Mutations in a nanobody designed against a DUF1272 domain-containing protein

The target was a DUF1272 domain-containing protein, represented by this sequence: MLELRPNCECCDCDLPPDASHARICSFECTFCAACSEQKLGGLCPNCGGELLARPRRPASKLTDNPASTVRVNTPEGC

The starting nanobody, numbered sequentially along its chain, was: QVKLQQSGGGLVQPGGSLRLSCAASESSFSLYNVGWYRQAPGNQRELVATIYSEGPTRYADSVKGRFTISRDNAKNTVYLQMNNLEPGDTAVYYCNLRRMLSSYDYLDYWGQGTQVTVSS

Computed backbone of the complex, before any changes:
Amino acid sequence: MLELRPNCECCDCDLPPDASHARICSFECTFCAACSEQKLGGLCPNCGGELLARPRRPASKLTDNPASTVRVNTPEGC
Amino acid sequence: QVKLQQSGGGLVQPGGSLRLSCAASESSFSLYNVGWYRQAPGNQRELVATIYSEGPTRYADSVKGRFTISRDNAKNTVYLQMNNLEPGDTAVYYCNLRRMLSSYDYLDYWGQGTQVTVSS
């Protein structure tokens, strides 16, 4: 199941499940659009793959399929 | 455990060039994203350049057009060619190898650092 991570790994800003500005790689490492564009050039610093817009889980599905609460913050990798 | 051996730093005048090298004791070197970071006194460590295992490169805005990262997978070595050096490039430079194994699981290795000093 796609993991909806709570924050940008670069700047630590919150990325709730309905955020329109979350970007992910194929391993679900998560960044905000600003960091993706300004720091990362659209590439994940961990896997090197593309960063694309994260699909938003419909609100009615969140109760049984909650977002992740595991925060990762590695600003030096950005 | 991967060992990283850096070389090529030193003192240079503004406008000069240096080439940094970082050799790895790692047979799967080609699977790593490889990068150069730098840290000046009183500053946070910053990315200078990275070359991904798939080939794409990324540079800090401050070094674009002046620095070139390259890798030789047969020699397990990454290079940073630094041209038109400026006093603002003075820092300790670190090489980094990073490989993503799975979600939340990374191999992450750092070189010992090499001093680059650009003085007028």

All structures and binding outcomes described here were computed predictions, and none was measured.

The first mutant changed the nanobody's Tyr52 to Lys in CDR2, and Ser103 to Pro and Tyr104 to Lys in CDR3. It was a far poorer predicted binder than the starting design, which remained the reference, the best design so far. Tyr52 had rested against the target's Leu43, Pro45 and Gly48, and Ser103 had hydrogen bonded to the backbone of target Phe27. Tyr104 had hydrogen bonded to the target's Glu3 and Arg5 while lying against them and against Val70 and Val72. The mutant could not be placed reliably on the target. Removing aromatic rings and constraining a loop with proline could both have contributed, but their effects were inseparable.

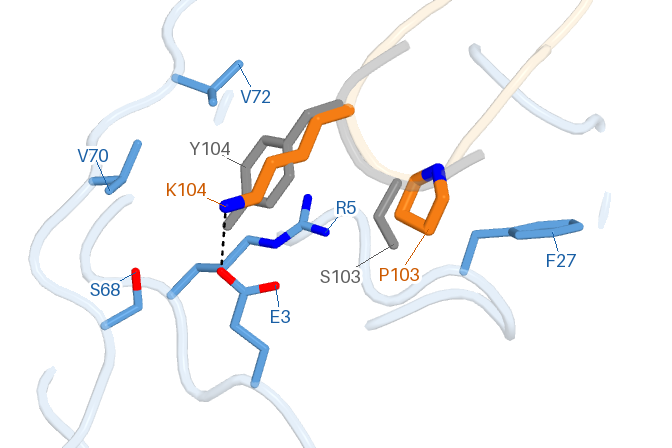
Tyr104 to Lys and Ser103 to Pro, with old side chains in gray, new ones in orange, and target residues including Glu3, Arg5, Phe27, Val70 and Val72 in blue. In every panel, a dashed line is a polar contact in that particular model; the text follows the consensus of the predictions, so the two can differ.

Mutating Arg58 to Met in CDR2 left predicted binding about the same, and the reference was kept. Methionine preserved the packing against target Leu40 but could not reproduce arginine's hydrogen bond to the backbone of target Lys39. Elsewhere, the nanobody's Tyr37 and Arg98 gained hydrogen bonds to the backbone of target Gly77, while its Pro56 lost contact with target Leu43. These gains and losses may have roughly cancelled.

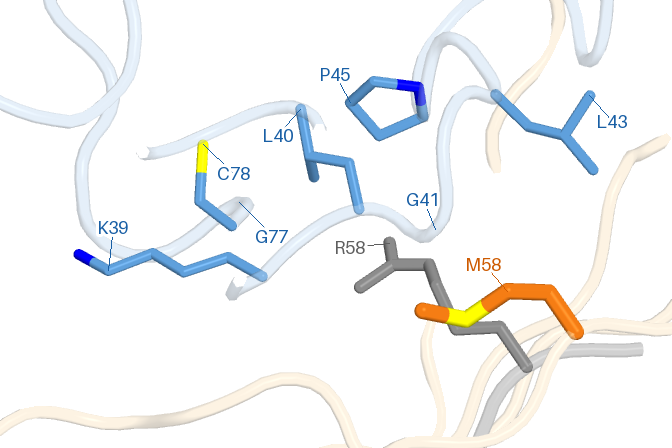
Arg58 to Met, shown with target residues including Lys39, Leu40, Leu43 and Gly77.

The next mutant combined Val34 to Ala in CDR1 with Ser102 to Asp and Ser103 to Lys in CDR3. It was a better predicted binder and became the reference. Position 34 had no lasting contact with the target in either form, and position 102 only grazed target Phe27. At position 103, serine's hydrogen bond to the Phe27 backbone gave way to salt bridges with the target's Glu3 and Glu28, along with packing against Glu28. A long, positively charged side chain was a natural match for these acidic residues, although this mutant alone could not assign the credit.

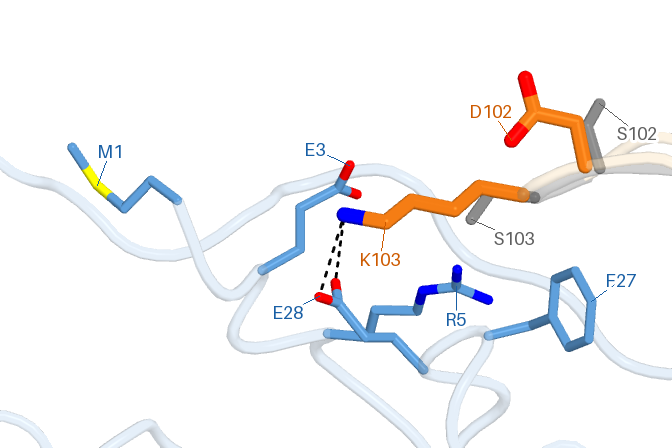
Ser103 to Lys and Ser102 to Asp, with target Met1, Glu3, Arg5, Phe27 and Glu28.

Reverting Lys103 to Ser was expected to hurt binding, so lysine stayed. Serine recovered its hydrogen bond to the backbone of target Phe27, but gave up the salt bridges to Glu3 and Glu28 and the packing against Glu28. Because the nanobody's Ala34 and Asp102 were still present, this comparison isolated a contribution from the lysine, probably through charge pairing.

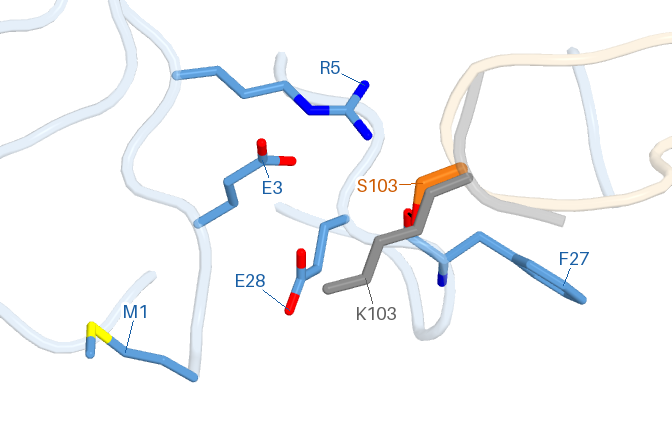
Lys103 to Ser, with target residues including Glu3, Phe27 and Glu28.

In CDR1, Asn33 to Ser made little difference to predicted binding and was not retained. Asparagine had hydrogen bonded to the backbone of target Asn46, whereas the shorter serine made no persistent contact. That bond was apparently worth little, perhaps because a polar group must give up bonds to water to form one at an interface.

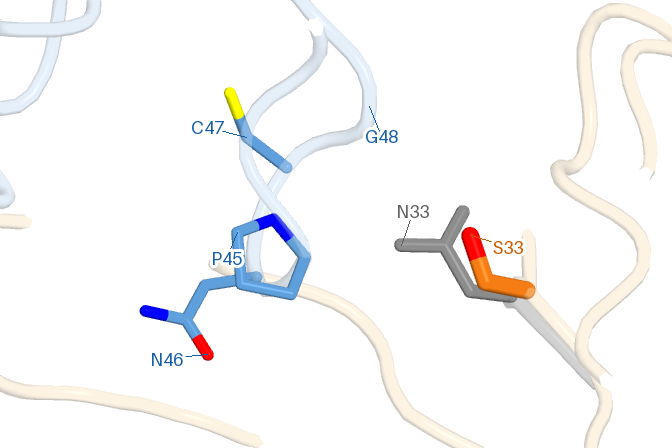
Asn33 to Ser, beside target Pro45, Asn46, Cys47 and Gly48.

Pro56 to Phe in CDR2, made together with Met100 to Phe and Leu101 to Glu in CDR3, gave a much poorer predicted binder, and the reference stood. Pro56 had lain against target Leu43, Met100 had nestled among the target's Phe27, Cys29, Asn46 and Cys47, and Leu101 had only brushed Phe27. No dependable arrangement of the mutant complex emerged. Bulky rings may have crowded the interface, or the new charge may have been unwelcome, but the combination did not distinguish these possibilities.

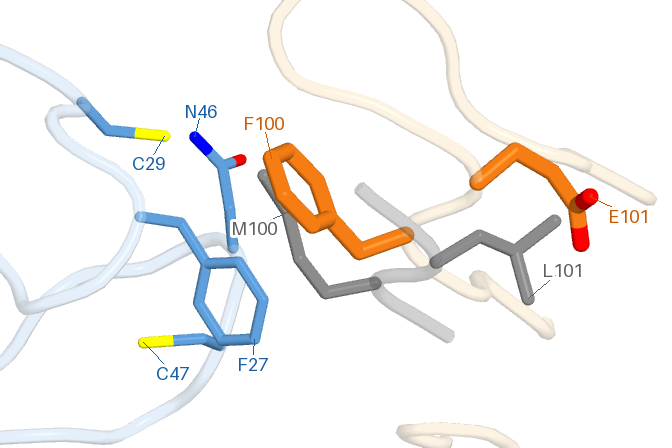
Met100 to Phe and Leu101 to Glu, with target Phe27, Cys29, Asn46 and Cys47.

With Tyr52 to Asp, predicted binding was roughly unchanged, and tyrosine was kept. The ring's packing against the target's Leu43, Pro45 and Gly48 disappeared, leaving aspartate in marginal contact with Cys47, and the nanobody shifted on the target. Its Asn33 switched its hydrogen bond from the backbone of target Asn46 to that of Cys47, and its framework residues Tyr37 and Gln44 came to rest against target Cys78 and Lys39, respectively. Meanwhile, its Pro56 and Arg58 parted from target Leu43 and Leu40. The rearrangement may have compensated for the missing ring, so the result did not show that tyrosine was dispensable in the original orientation.

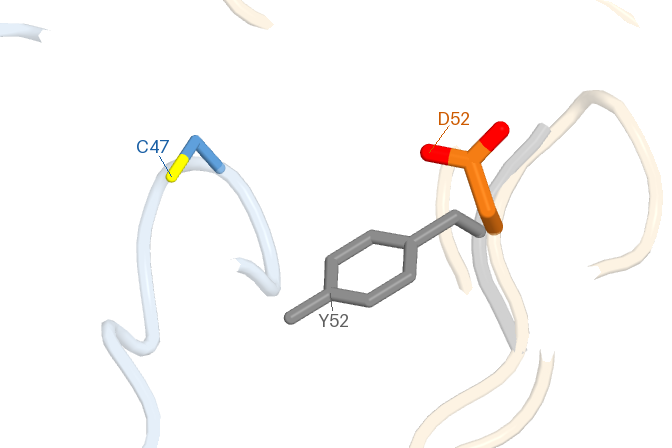
Tyr52 to Asp near target Cys47, with the earlier nanobody superimposed on the new pose.

Arg58 to Lys produced a poorer predicted binder and was set aside. In the current reference, arginine lay against target Leu40 and hydrogen bonded to the backbones of target Gly77 and Cys78. Lysine kept the Leu40 contact but bonded to the backbone of target Lys39 instead. Positive charge alone therefore seemed insufficient, and arginine's branched guanidinium group may have been better suited to reaching the end of the target chain. Methionine had been tolerated in the starting design, where Arg58 did not make those bonds.

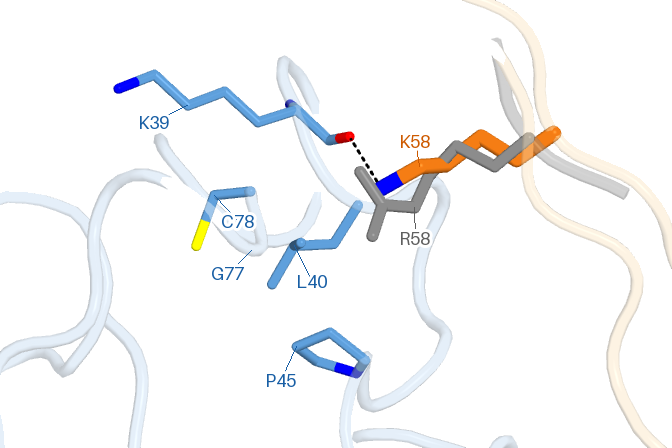
Arg58 to Lys, with target Lys39, Leu40, Pro45, Gly77 and Cys78.

The CDR3 mutation Arg99 to Leu was expected to help, and it was carried into a new reference. Neither side chain made sustained contact with the target, so the contacts did not explain the gain. An indirect effect on the shape or charge of the loop was possible.

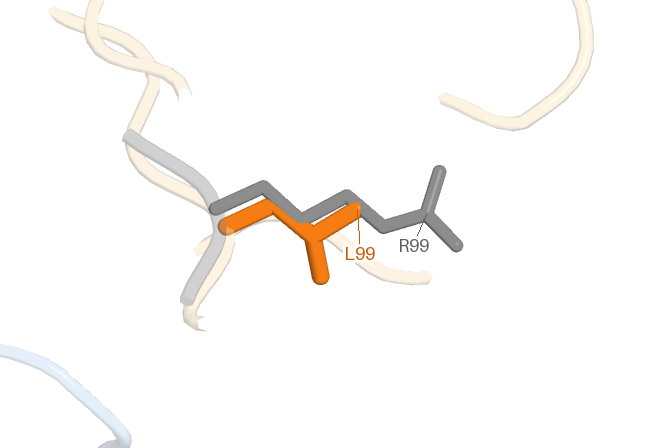
Arg99 to Leu, with no target residue near enough to be drawn.

Met100 to Phe, now made alone, was expected to hurt greatly and was not kept. Phenylalanine still met the target's Phe27, Asn46 and Cys47, but no longer Cys29. The nanobody also lost a backbone hydrogen bond between its Leu47 and target Glu76, a hydrogen bond from its Arg98 to target Asn46, and the packing of its Lys103 against target Glu28. A rigid ring apparently fitted badly where flexible methionine had been, which may also have contributed to the result for the earlier triple mutant containing it.

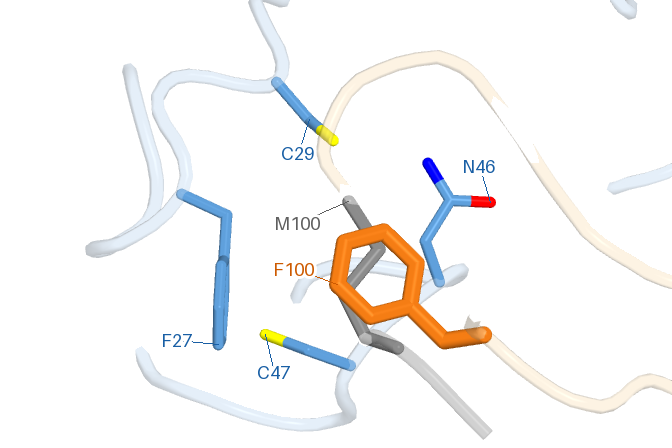
Met100 to Phe, among target Phe27, Cys29, Asn46 and Cys47.

Met100 to Leu also yielded a far poorer predicted binder, leaving methionine in place. Leucine retained contact with the target's Phe27, Asn46 and Cys47 and lost Cys29, and new packing between the nanobody's Leu47 and target Cys78 did not make up the difference. Both replacements were hydrophobic and both missed Cys29, suggesting that this site needed the slender, unbranched reach of methionine.

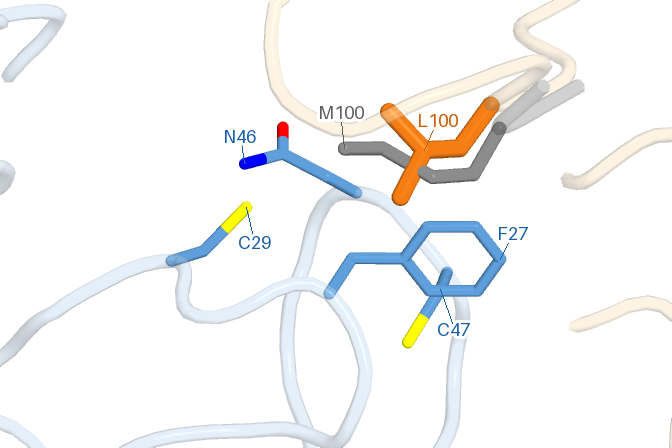
Met100 to Leu, among target Phe27, Cys29, Asn46 and Cys47.

Changing Asp102 to Val in CDR3 made the nanobody a poorer predicted binder, and aspartate was retained. Both residues merely skimmed target Phe27, so the contacts offered no explanation. Valine, which is hydrophobic and branches close to the backbone, may have suited the loop less well.

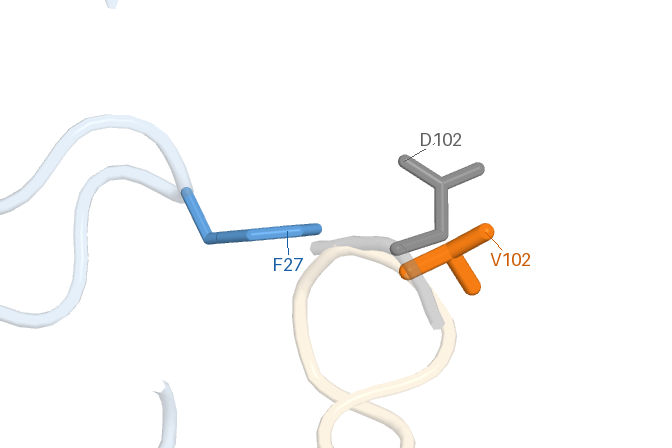
Asp102 to Val, beside target Phe27.

The mutant carrying Asn33 to Ile was a better predicted binder and took over as the reference. Isoleucine exchanged the hydrogen bond to the backbone of target Asn46 for packing against Asn46 and Cys47. Serine had already suggested that this bond could be lost at little cost. Taken together, the two mutants implied that filling the space with a nonpolar side chain was more useful than the polar contact.

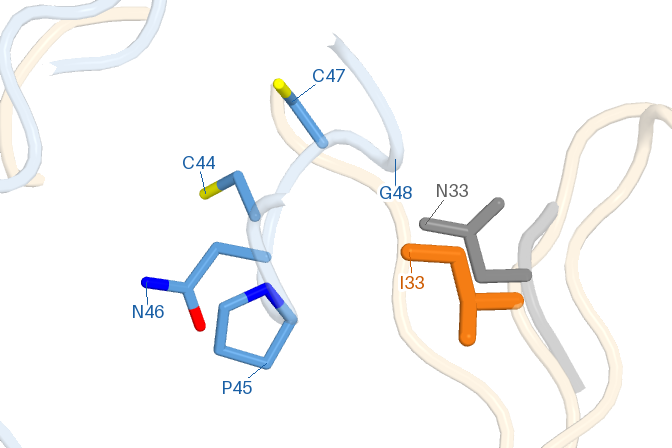
Asn33 to Ile, alongside the target segment from Cys44 to Gly48.

Leu101 to Arg in CDR3 was essentially neutral for predicted binding and was not adopted. Arginine, like leucine, made only glancing contact with target Phe27. Tolerance of so large a chemical change was consistent with a side chain at the edge of the interface.

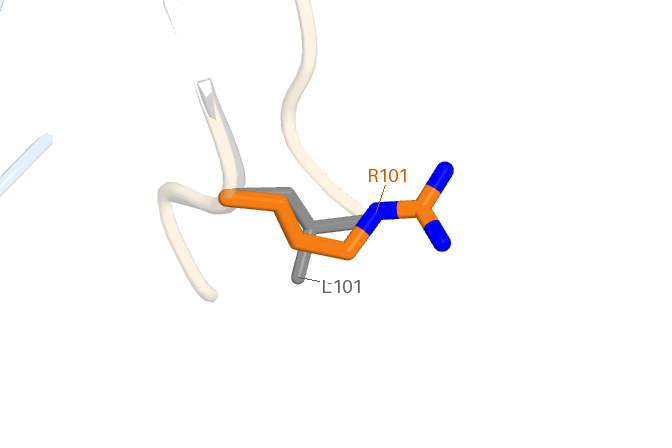
Leu101 to Arg, with no target residue close enough to appear.

Tyr52 to Ile was expected to hurt, and the reference was unchanged. Of the target's Leu43, Pro45 and Gly48, which tyrosine had covered, isoleucine reached only Gly48. Its compact, branched side chain probably could not span the surface as the flat ring did. Aspartate had also lost this packing, but that mutant had shifted and found other contacts, and no such compensation appeared here.

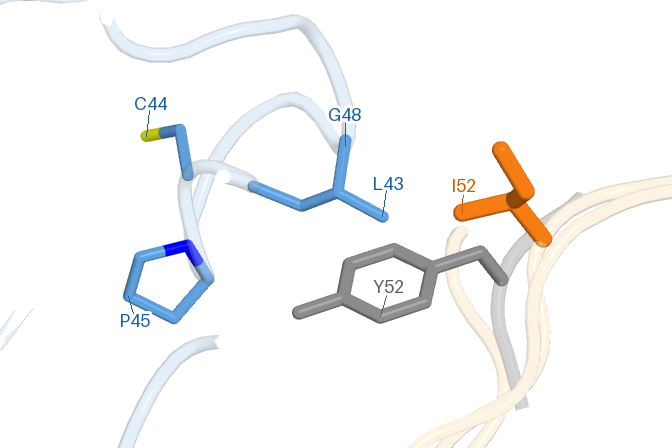
Tyr52 to Ile, with target Leu43, Cys44, Pro45 and Gly48.

Mutation of Lys103 to Trp gave a poorer predicted binder and was discarded. Tryptophan lay against the target's Phe27 and Glu28 and hydrogen bonded to the Phe27 backbone, but could not form the salt bridges to Glu3 and Glu28. A small and a large neutral residue had now both fallen short of lysine, strengthening the inference that charge mattered here.

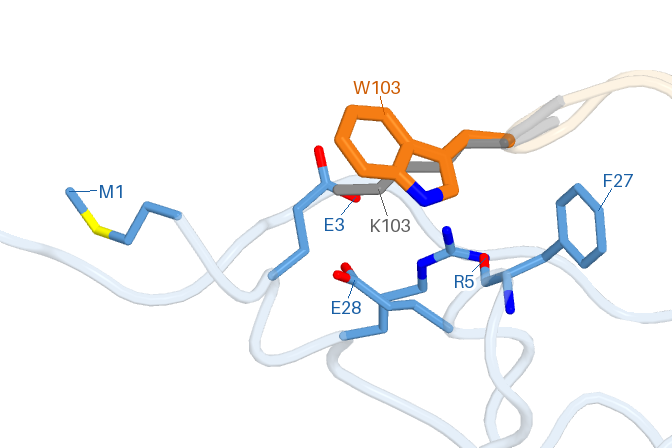
Lys103 to Trp, with target Met1, Glu3, Arg5, Phe27 and Glu28.

Arg58 to Phe in CDR2 was combined with Lys103 to Asn and Tyr106 to Leu in CDR3. The set was expected to hurt severely and was not carried forward. In the reference, Arg58 touched target Leu40 and hydrogen bonded to the backbones of Lys39, Gly77 and Cys78, Lys103 paired with target Glu3 and Glu28, and Tyr106 scarcely reached target Asn46. The mutant's position on the target was too uncertain to assign contacts. Loss of the arginine's hydrogen bonds and the lysine's charge was a plausible cause, but no single mutation could be blamed.

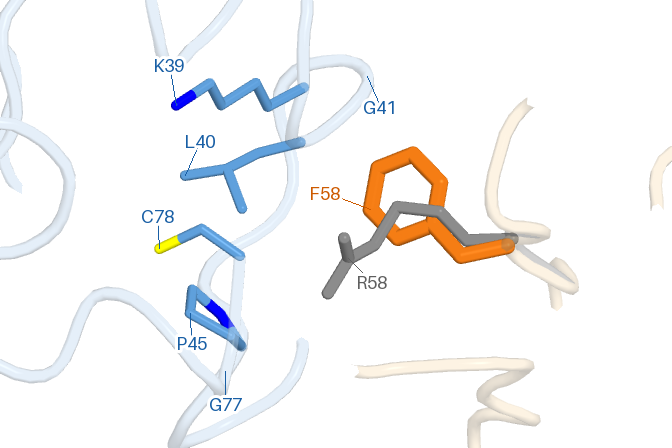
Arg58 to Phe, with the mutant superimposed on the earlier design's pose, near target residues including Lys39, Leu40, Gly77 and Cys78.

The best design overall carried Asn33 to Ile, Val34 to Ala, Arg99 to Leu, Ser102 to Asp and Ser103 to Lys. It was a far better predicted binder than the starting nanobody, and its interface was modelled with moderate confidence.

Its sequence was: QVKLQQSGGGLVQPGGSLRLSCAASESSFSLYIAGWYRQAPGNQRELVATIYSEGPTRYADSVKGRFTISRDNAKNTVYLQMNNLEPGDTAVYYCNLRLMLDKYDYLDYWGQGTQVTVSS

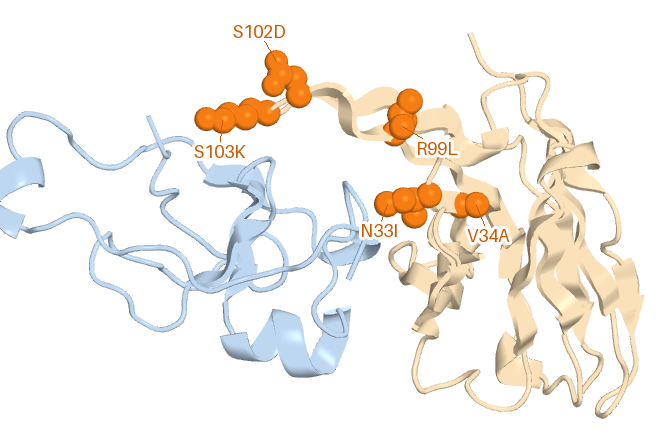
The whole final complex, with the target in pale blue, the nanobody in pale orange, and side chains that differ from the start as orange spheres.

Overall, the predictions favored a binder that packed closely along the target's Leu43 to Gly48 segment and offered a positive charge to its Glu3 and Glu28. On the nanobody, this meant a flexible methionine at 100 reaching target Cys29, a lysine at 103, a nonpolar isoleucine at 33 and, in this orientation, a broad tyrosine ring at 52. Arginine was preferred to lysine at 58, where it bonded to the target backbone. Tyr104, Arg98 and Pro56 completed the nanobody's side of the interface, although none was tested alone. Leu99 and Asp102 were favored for reasons the contacts did not reveal, while position 101 tolerated arginine.

The predictions argued most strongly against phenylalanine or leucine at 100, and against the combinations that replaced several contacting residues at once. They also disfavored neutral residues at 103, isoleucine at 52 and valine at 102. Against this target, preserving a residue's charge or hydrophobicity was often not enough to preserve predicted binding, and its shape and reach appeared to matter as well.